Client: The target is a phosphopantetheine attachment site protein from Bacteroidia: MDLKEFIEKFAEVIEVEDIESLNGDTDFRDLDEWSSLSVMLLVAFFDEEFEKEIGDSAIKECSTIEDLYKIAIG

The starting nanobody, numbered sequentially like the target, is: QVQLVESGGGMVQPGGSLRLSCAASGFISGYSVESWVRRAPGKGPEWVSTILESRGLIDYADSVKGRFTISRDNAKNTLYLQMNSLKPEDTALYYCAKIVLRKRGTYYYWGQGTQVTVSS

A model of the two together, with the target as the first chain:
Amino acid sequence: MDLKEFIEKFAEVIEVEDIESLNGDTDFRDLDEWSSLSVMLLVAFFDEEFEKEIGDSAIKECSTIEDLYKIAIG
Amino acid sequence: QVQLVESGGGMVQPGGSLRLSCAASGFISGYSVESWVRRAPGKGPEWVSTILESRGLIDYADSVKGRFTISRDNAKNTLYLQMNSLKPEDTALYYCAKIVLRKRGTYYYWGQGTQVTVSS
């Protein structure tokens, strides 16, 4: 999965309306759609899509969508 | 297709307790995240609590932490919200949500809501 496809899946998971505004440098916590639920959704997303167990501490160390992508493909 | 039906709402005095139920039916596969969300009169939706049962993860909004408890009965496929020490500001229409993540897409399912009214 390349970065573009990851961004599209990310946007679907957290229901971002303006997907065209997103890129790898986007700080995901600045998104209007970002909520306290988002961490749980990302954990489930990594489990389902990448079969990787990611903890909330790893997500807390990330700032951008590309940071999350590097964990996903790593 | 998943259907969600909430129940257990009602009128209660401040300091009282209620337990909300959310019964799910239909085929459910993939990783799922279950939440309670509430909408008070004149306000937008407010997230209350979330459970990811597969990982044993639970979280609460600060405004309800210590008073509300989210849980599941897997045999009954039912999500619960135990609400203790209720306050007037907890008055809202409470919805359960189930978010199912599959490789083909992410699916959001909502119930129709159950009314909770906390009044003297």

Consultant: All structures and outcomes here come from computed models of the complex, not from measurements.

Client: What does changing the binder's isoleucine 99 to leucine do?

Consultant: It is expected to hurt. Ile99, in CDR3, rests against target Leu41, and with leucine the model cannot place the binder reliably. The two side chains are equal in size, so where they branch may matter.

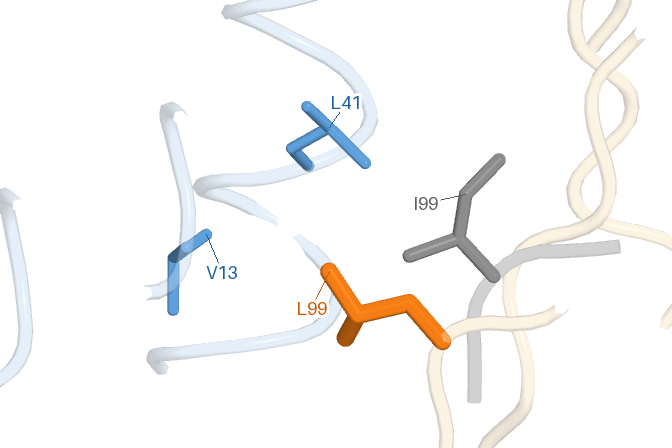
Isoleucine 99 to leucine near target Val13 and Leu41, with the old side chain gray, the new one orange and target residues blue. Only one of the repeated predictions is pictured each time, with dashes for its possible hydrogen bonds; some don't hold up in repeat predictions, and the text doesn't count them.

Client: What about arginine 55 to asparagine?

Consultant: That candidate is less likely to bind, by the model. Arg55, in CDR2, forms salt bridges with target Asp47 and Glu53. The variant has no dependable pose, plausibly because asparagine lacks both the reach and the positive charge.

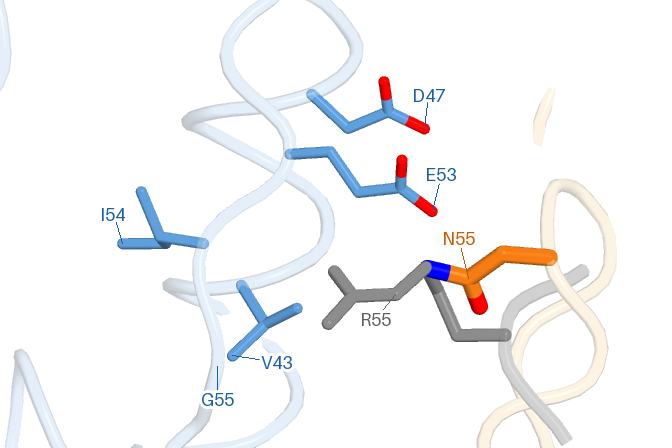
Arginine 55 to asparagine near target Asp47 and Glu53.

Client: And tyrosine 108 to histidine?

Consultant: It is about level with the parent. Tyr108, in CDR3, hydrogen-bonds to the backbone of target Val13 and lies against Glu15. Histidine bonds to Glu15 instead, while binder Lys103 loses its bond to the target's Glu48 backbone. The parent stays.

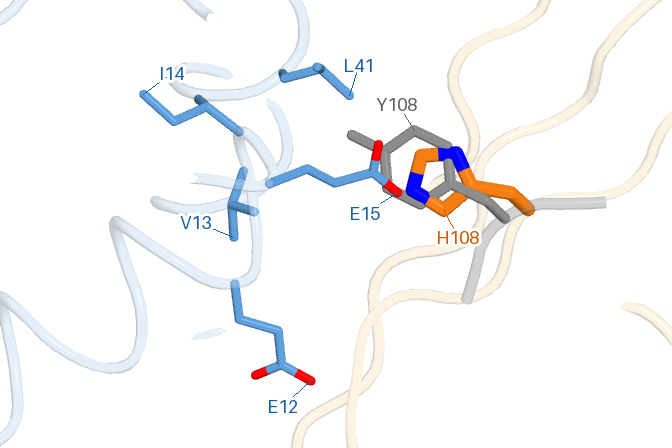
Tyrosine 108 to histidine near target Val13 and Glu15.

Client: How does threonine 50 to aspartate fare?

Consultant: The score hardly moves, so threonine remains. Either residue at this CDR2 position touches target Leu37 and Met40, although with aspartate the binder's framework Trp47 loses contact with target Ser36. The contacts do not explain why a charge is tolerated beside these nonpolar residues.

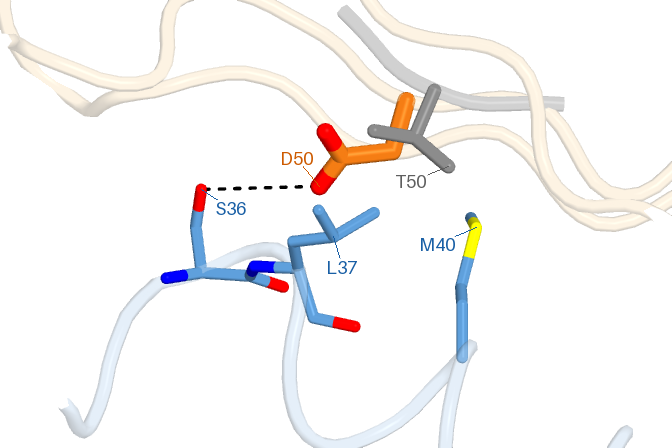
Threonine 50 to aspartate near target Ser36, Leu37 and Met40.

Client: What of arginine 102 to histidine?

Consultant: No real difference is predicted, and the change is dropped. Both side chains at this CDR3 position only graze target Glu48.

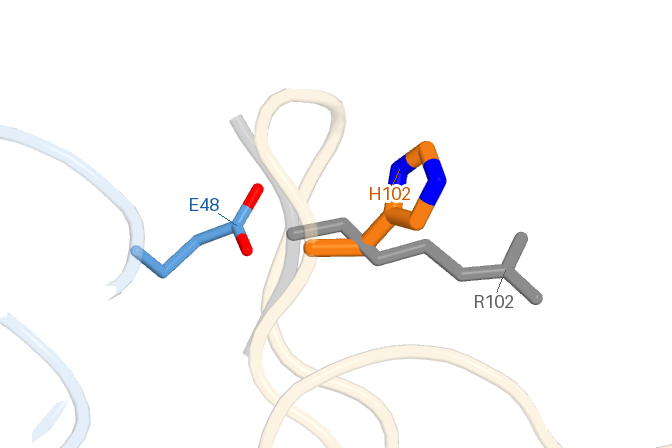
Arginine 102 to histidine near target Glu48.

Client: What happens with tyrosine 108 to arginine?

Consultant: This is expected to help, and the candidate becomes the parent. Arginine keeps the bond to the target's Val13 backbone and the packing against Glu15, then adds a bond to the Glu12 backbone and a salt bridge with Glu15. Binder Tyr31 also gains contact with target Ala44. A long, positive hydrogen-bond donor seems well suited to backbone carbonyls beside an acidic loop residue.

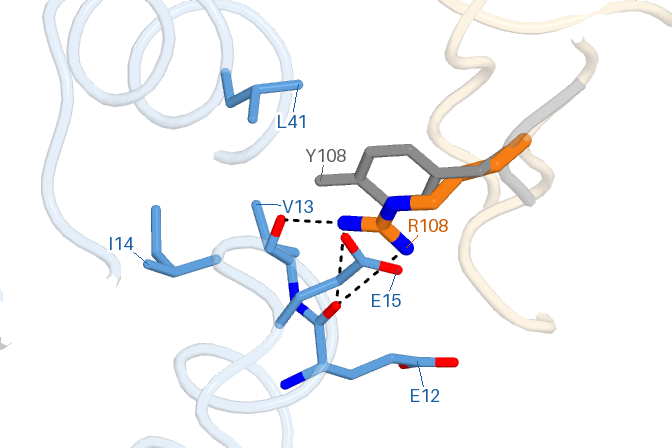
Tyrosine 108 to arginine near target Glu12, Val13 and Glu15.

Client: And threonine 106 to tyrosine?

Consultant: It is inferior by the score. Thr106, in CDR3, touches target Glu12 and bonds to it through its own backbone. Tyrosine bonds to the Glu12 backbone and also reaches Val13, but binder Arg108 and Arg55 lose their bonds to the backbones of target Val13 and Ile54, and binder Tyr31 leaves target Ala44. The bulky ring may unsettle the wider fit.

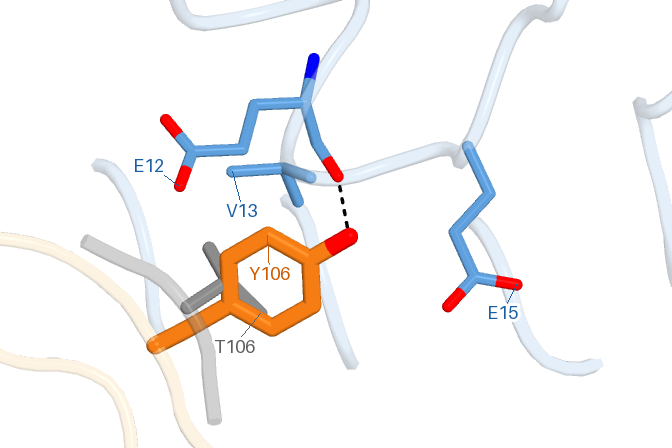
Threonine 106 to tyrosine near target Glu12, Val13 and Glu15.

Client: How about tyrosine 31 to phenylalanine?

Consultant: The model finds it about as likely to bind, so tyrosine stays. Either ring in CDR1 lies against target Ala44, Asp47 and Glu48, suggesting that the hydroxyl contributes little.

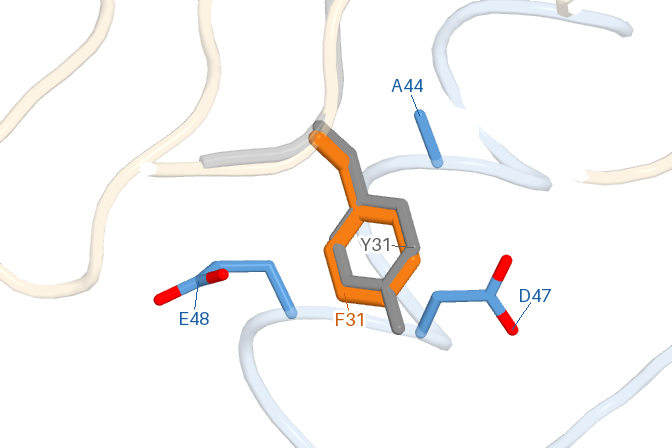
Tyrosine 31 to phenylalanine near target Ala44, Asp47 and Glu48.

Client: What does leucine 57 to histidine do?

Consultant: The change is expected to hurt. Leu57, in CDR2, covers target Met40 and Val43, whereas the histidine candidate yields no trustworthy pose. A polar ring probably suits this greasy stretch of helix poorly.

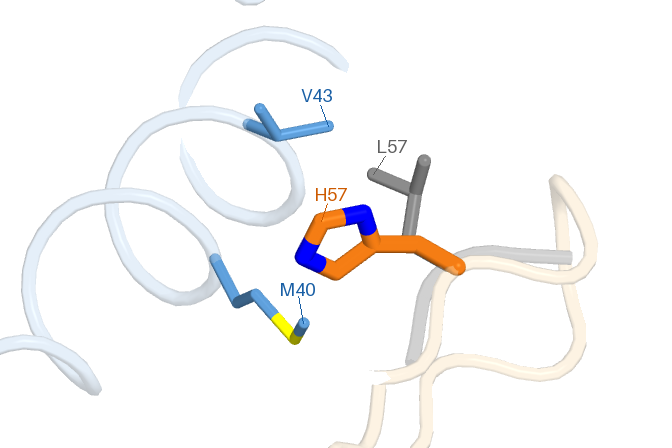
Leucine 57 to histidine near target Met40 and Val43, with the variant laid onto the parent's pose.

Client: What about tyrosine 31 to isoleucine together with leucine 57 to methionine?

Consultant: The pair is superior by the score, and both carry forward. Ile31 still meets target Ala44, Asp47 and Glu48, and Met57 still meets Met40 and Val43, while binder Lys103 loses a bond from its backbone to target Glu48. The new shapes may fit the same surfaces more comfortably, but neither change can be credited alone.

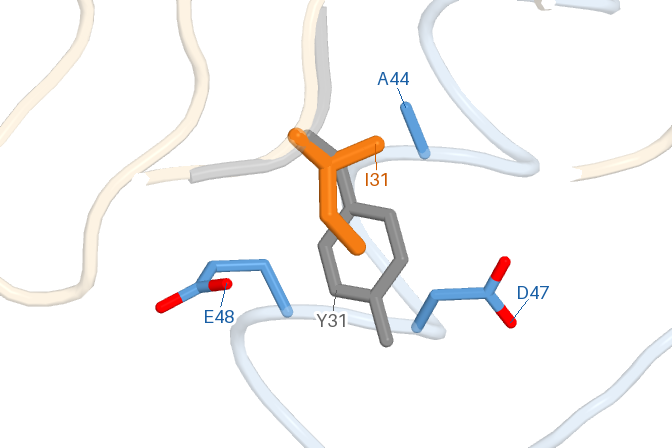
Tyrosine 31 to isoleucine near target Ala44, Asp47 and Glu48.

Client: And arginine 55 to aspartate with aspartate 59 to asparagine?

Consultant: That candidate is far less likely to bind, by the model. In the parent, Arg55 touches target Val43, pairs with Asp47 and bonds to the Ile54 backbone; Asp55 holds no lasting contact. Also in CDR2, position 59 goes from skimming target Ser36 and Met40 to resting on Met40. Charge reversal beside acidic target residues is the likelier culprit, though the effects are not separated.

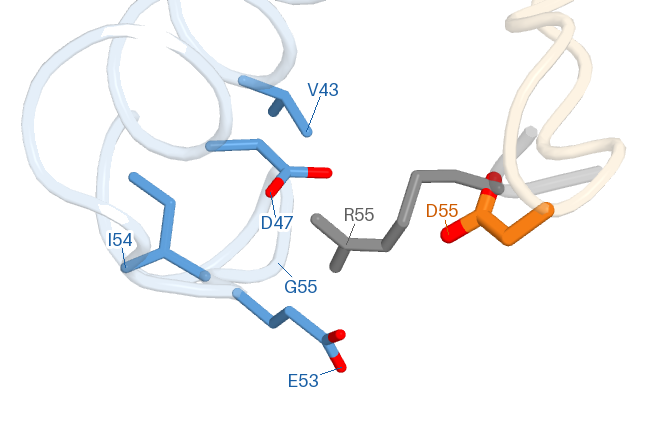
Arginine 55 to aspartate near target Val43, Asp47, Glu53 and Ile54.

Client: How does arginine 102 to serine fare?

Consultant: By the model it is more likely to bind, and it becomes the parent. Like arginine, serine only brushes target Glu48 and Glu49, and binder Leu101 loses its contact with Glu48. These contacts do not account for the gain.

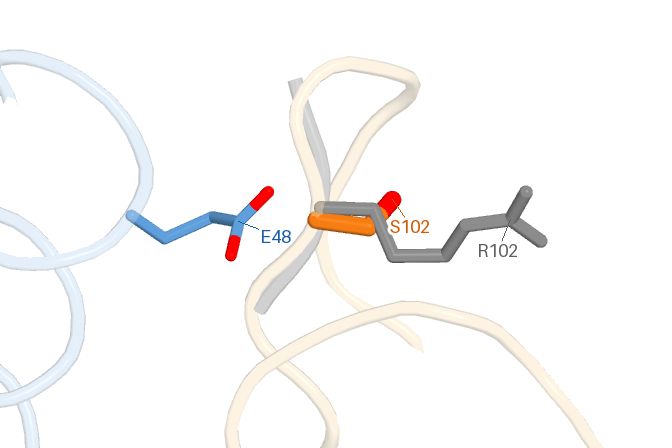
Arginine 102 to serine near target Glu48.

Client: What of arginine 108 to asparagine?

Consultant: It is expected to hurt. Asparagine hydrogen-bonds to target Glu15 but gives up the salt bridge and packing there, along with the bonds to the Glu12 and Val13 backbones. Binder Leu101 also parts from target Phe45. A short, neutral amide apparently cannot span this site as arginine does.

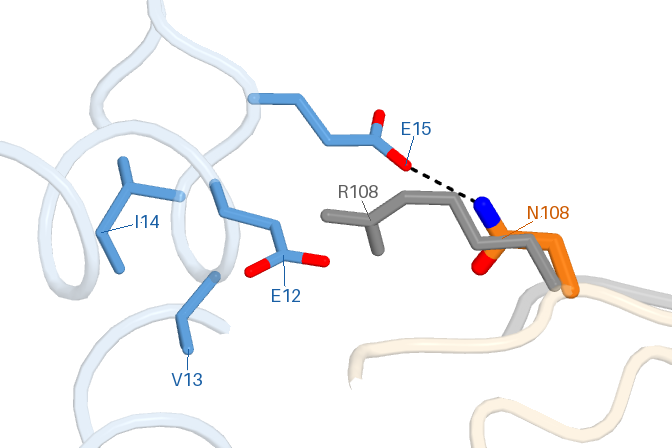
Arginine 108 to asparagine near target Glu12, Val13 and Glu15.

Client: What happens with isoleucine 31 to leucine plus valine 33 to phenylalanine?

Consultant: The candidate is far inferior by the score. In the parent's CDR1, Ile31 lies along target Ala44, Asp47 and Glu48, and Val33 sits against Met40 and Leu41. No reliable pose emerges for the variant. Phenylalanine may be too large for valine's space, but leucine could share the blame.

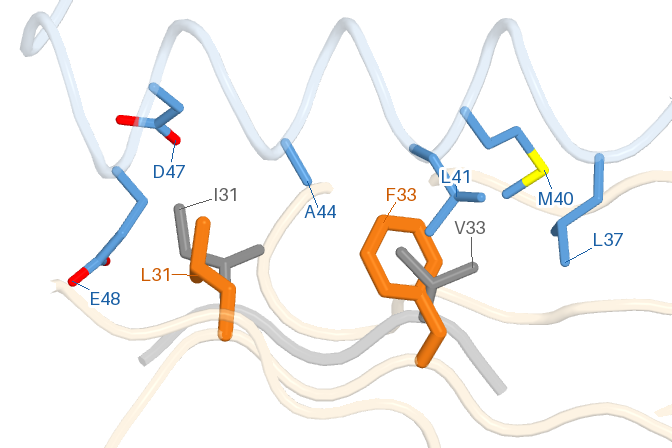
Isoleucine 31 to leucine and valine 33 to phenylalanine near target Met40, Leu41, Ala44, Asp47 and Glu48.

Client: And glycine 105 to threonine with arginine 108 to serine?

Consultant: Together they are expected to hurt a great deal. Thr105, in CDR3, gains a hydrogen bond to target Glu12, which glycine scarcely reaches. Ser108, however, loses arginine's salt bridge and bonds to the target backbone, keeping only a faint contact with Glu15. That loss probably dominates, in line with the asparagine result, though threonine's own effect is unknown.

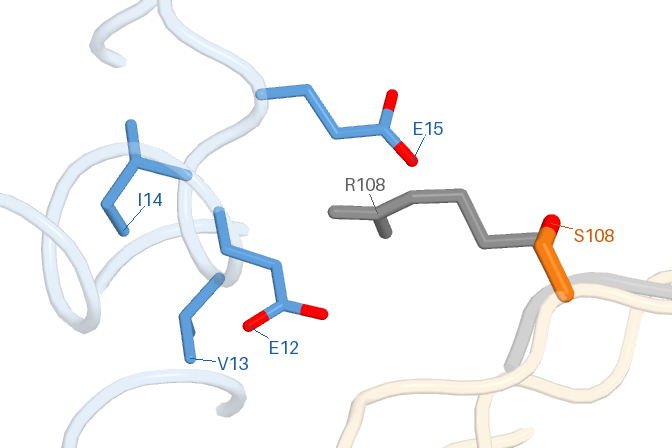
Arginine 108 to serine near target Glu12, Val13 and Glu15.

Client: How about threonine 50 to tyrosine with methionine 57 to histidine?

Consultant: This pair is less likely to bind, by the model, and the pose shifts. Position 50 moves from target Leu37 and Met40 to Met40 and Val43, while His57 leaves Met40 and Val43 to touch and hydrogen-bond with Glu53. Binder Ser35 now meets target Met40, and binder Val37 and Pro45 meet target Leu37, but binder Ile31 loses Ala44, Asp47 and Glu48 on the target. The new contacts seem not to repay the losses.

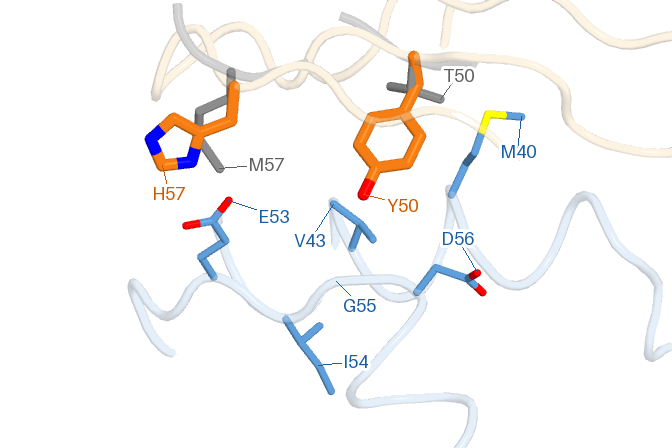
Threonine 50 to tyrosine and methionine 57 to histidine near target Met40, Val43 and Glu53, with the parent laid onto the new pose.

Client: Which candidate ranks highest overall?

Consultant: The one carrying tyrosine 31 to isoleucine, leucine 57 to methionine, arginine 102 to serine and tyrosine 108 to arginine. It is far superior to the start by the score, and its interface is predicted with moderate confidence.

Its sequence is: QVQLVESGGGMVQPGGSLRLSCAASGFISGISVESWVRRAPGKGPEWVSTILESRGMIDYADSVKGRFTISRDNAKNTLYLQMNSLKPEDTALYYCAKIVLSKRGTYRYWGQGTQVTVSS

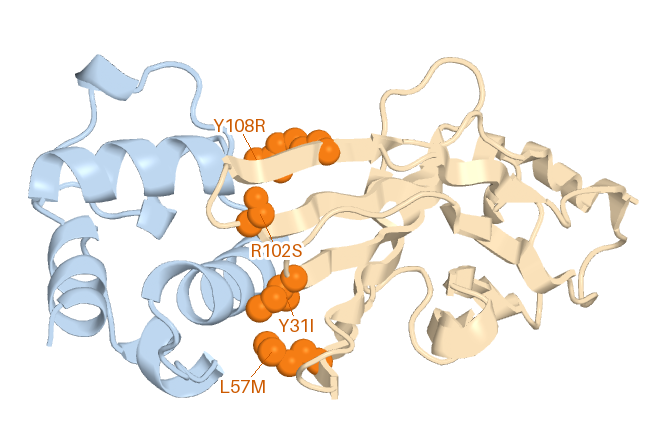
The final complex, with the target pale blue, the binder pale orange and side chains that differ from the start as orange spheres.

Client: So what does this target want from a binder?

Consultant: The predictions favor a nonpolar center flanked by positive charges. Binder Val33, Thr50, Leu52, Met57, Ile99 and Leu101 cover the target's helical face of Leu37, Met40, Leu41, Val43, Ala44 and Phe45, and binder Ile31 extends that cover to target Asp47 and Glu48. Mostly aliphatic side chains suit this face, and shape appears to matter, since even leucine at binder position 99 ranks below isoleucine.

At the acidic edges, the predictions favor long, positive side chains: binder Arg55 for target Asp47 and the Ile54 backbone, and binder Arg108 for target Glu15 and the Glu12 and Val13 backbones. Binder Lys103 also pairs with target Glu51. Serine is preferred at binder position 102, for reasons that remain unclear.

On the binder, the predictions argue against short neutral or acidic replacements for those arginines, histidine at 57 and tyrosine at 106. Large rings at 33 and 50 also look risky, though each appears only alongside another change.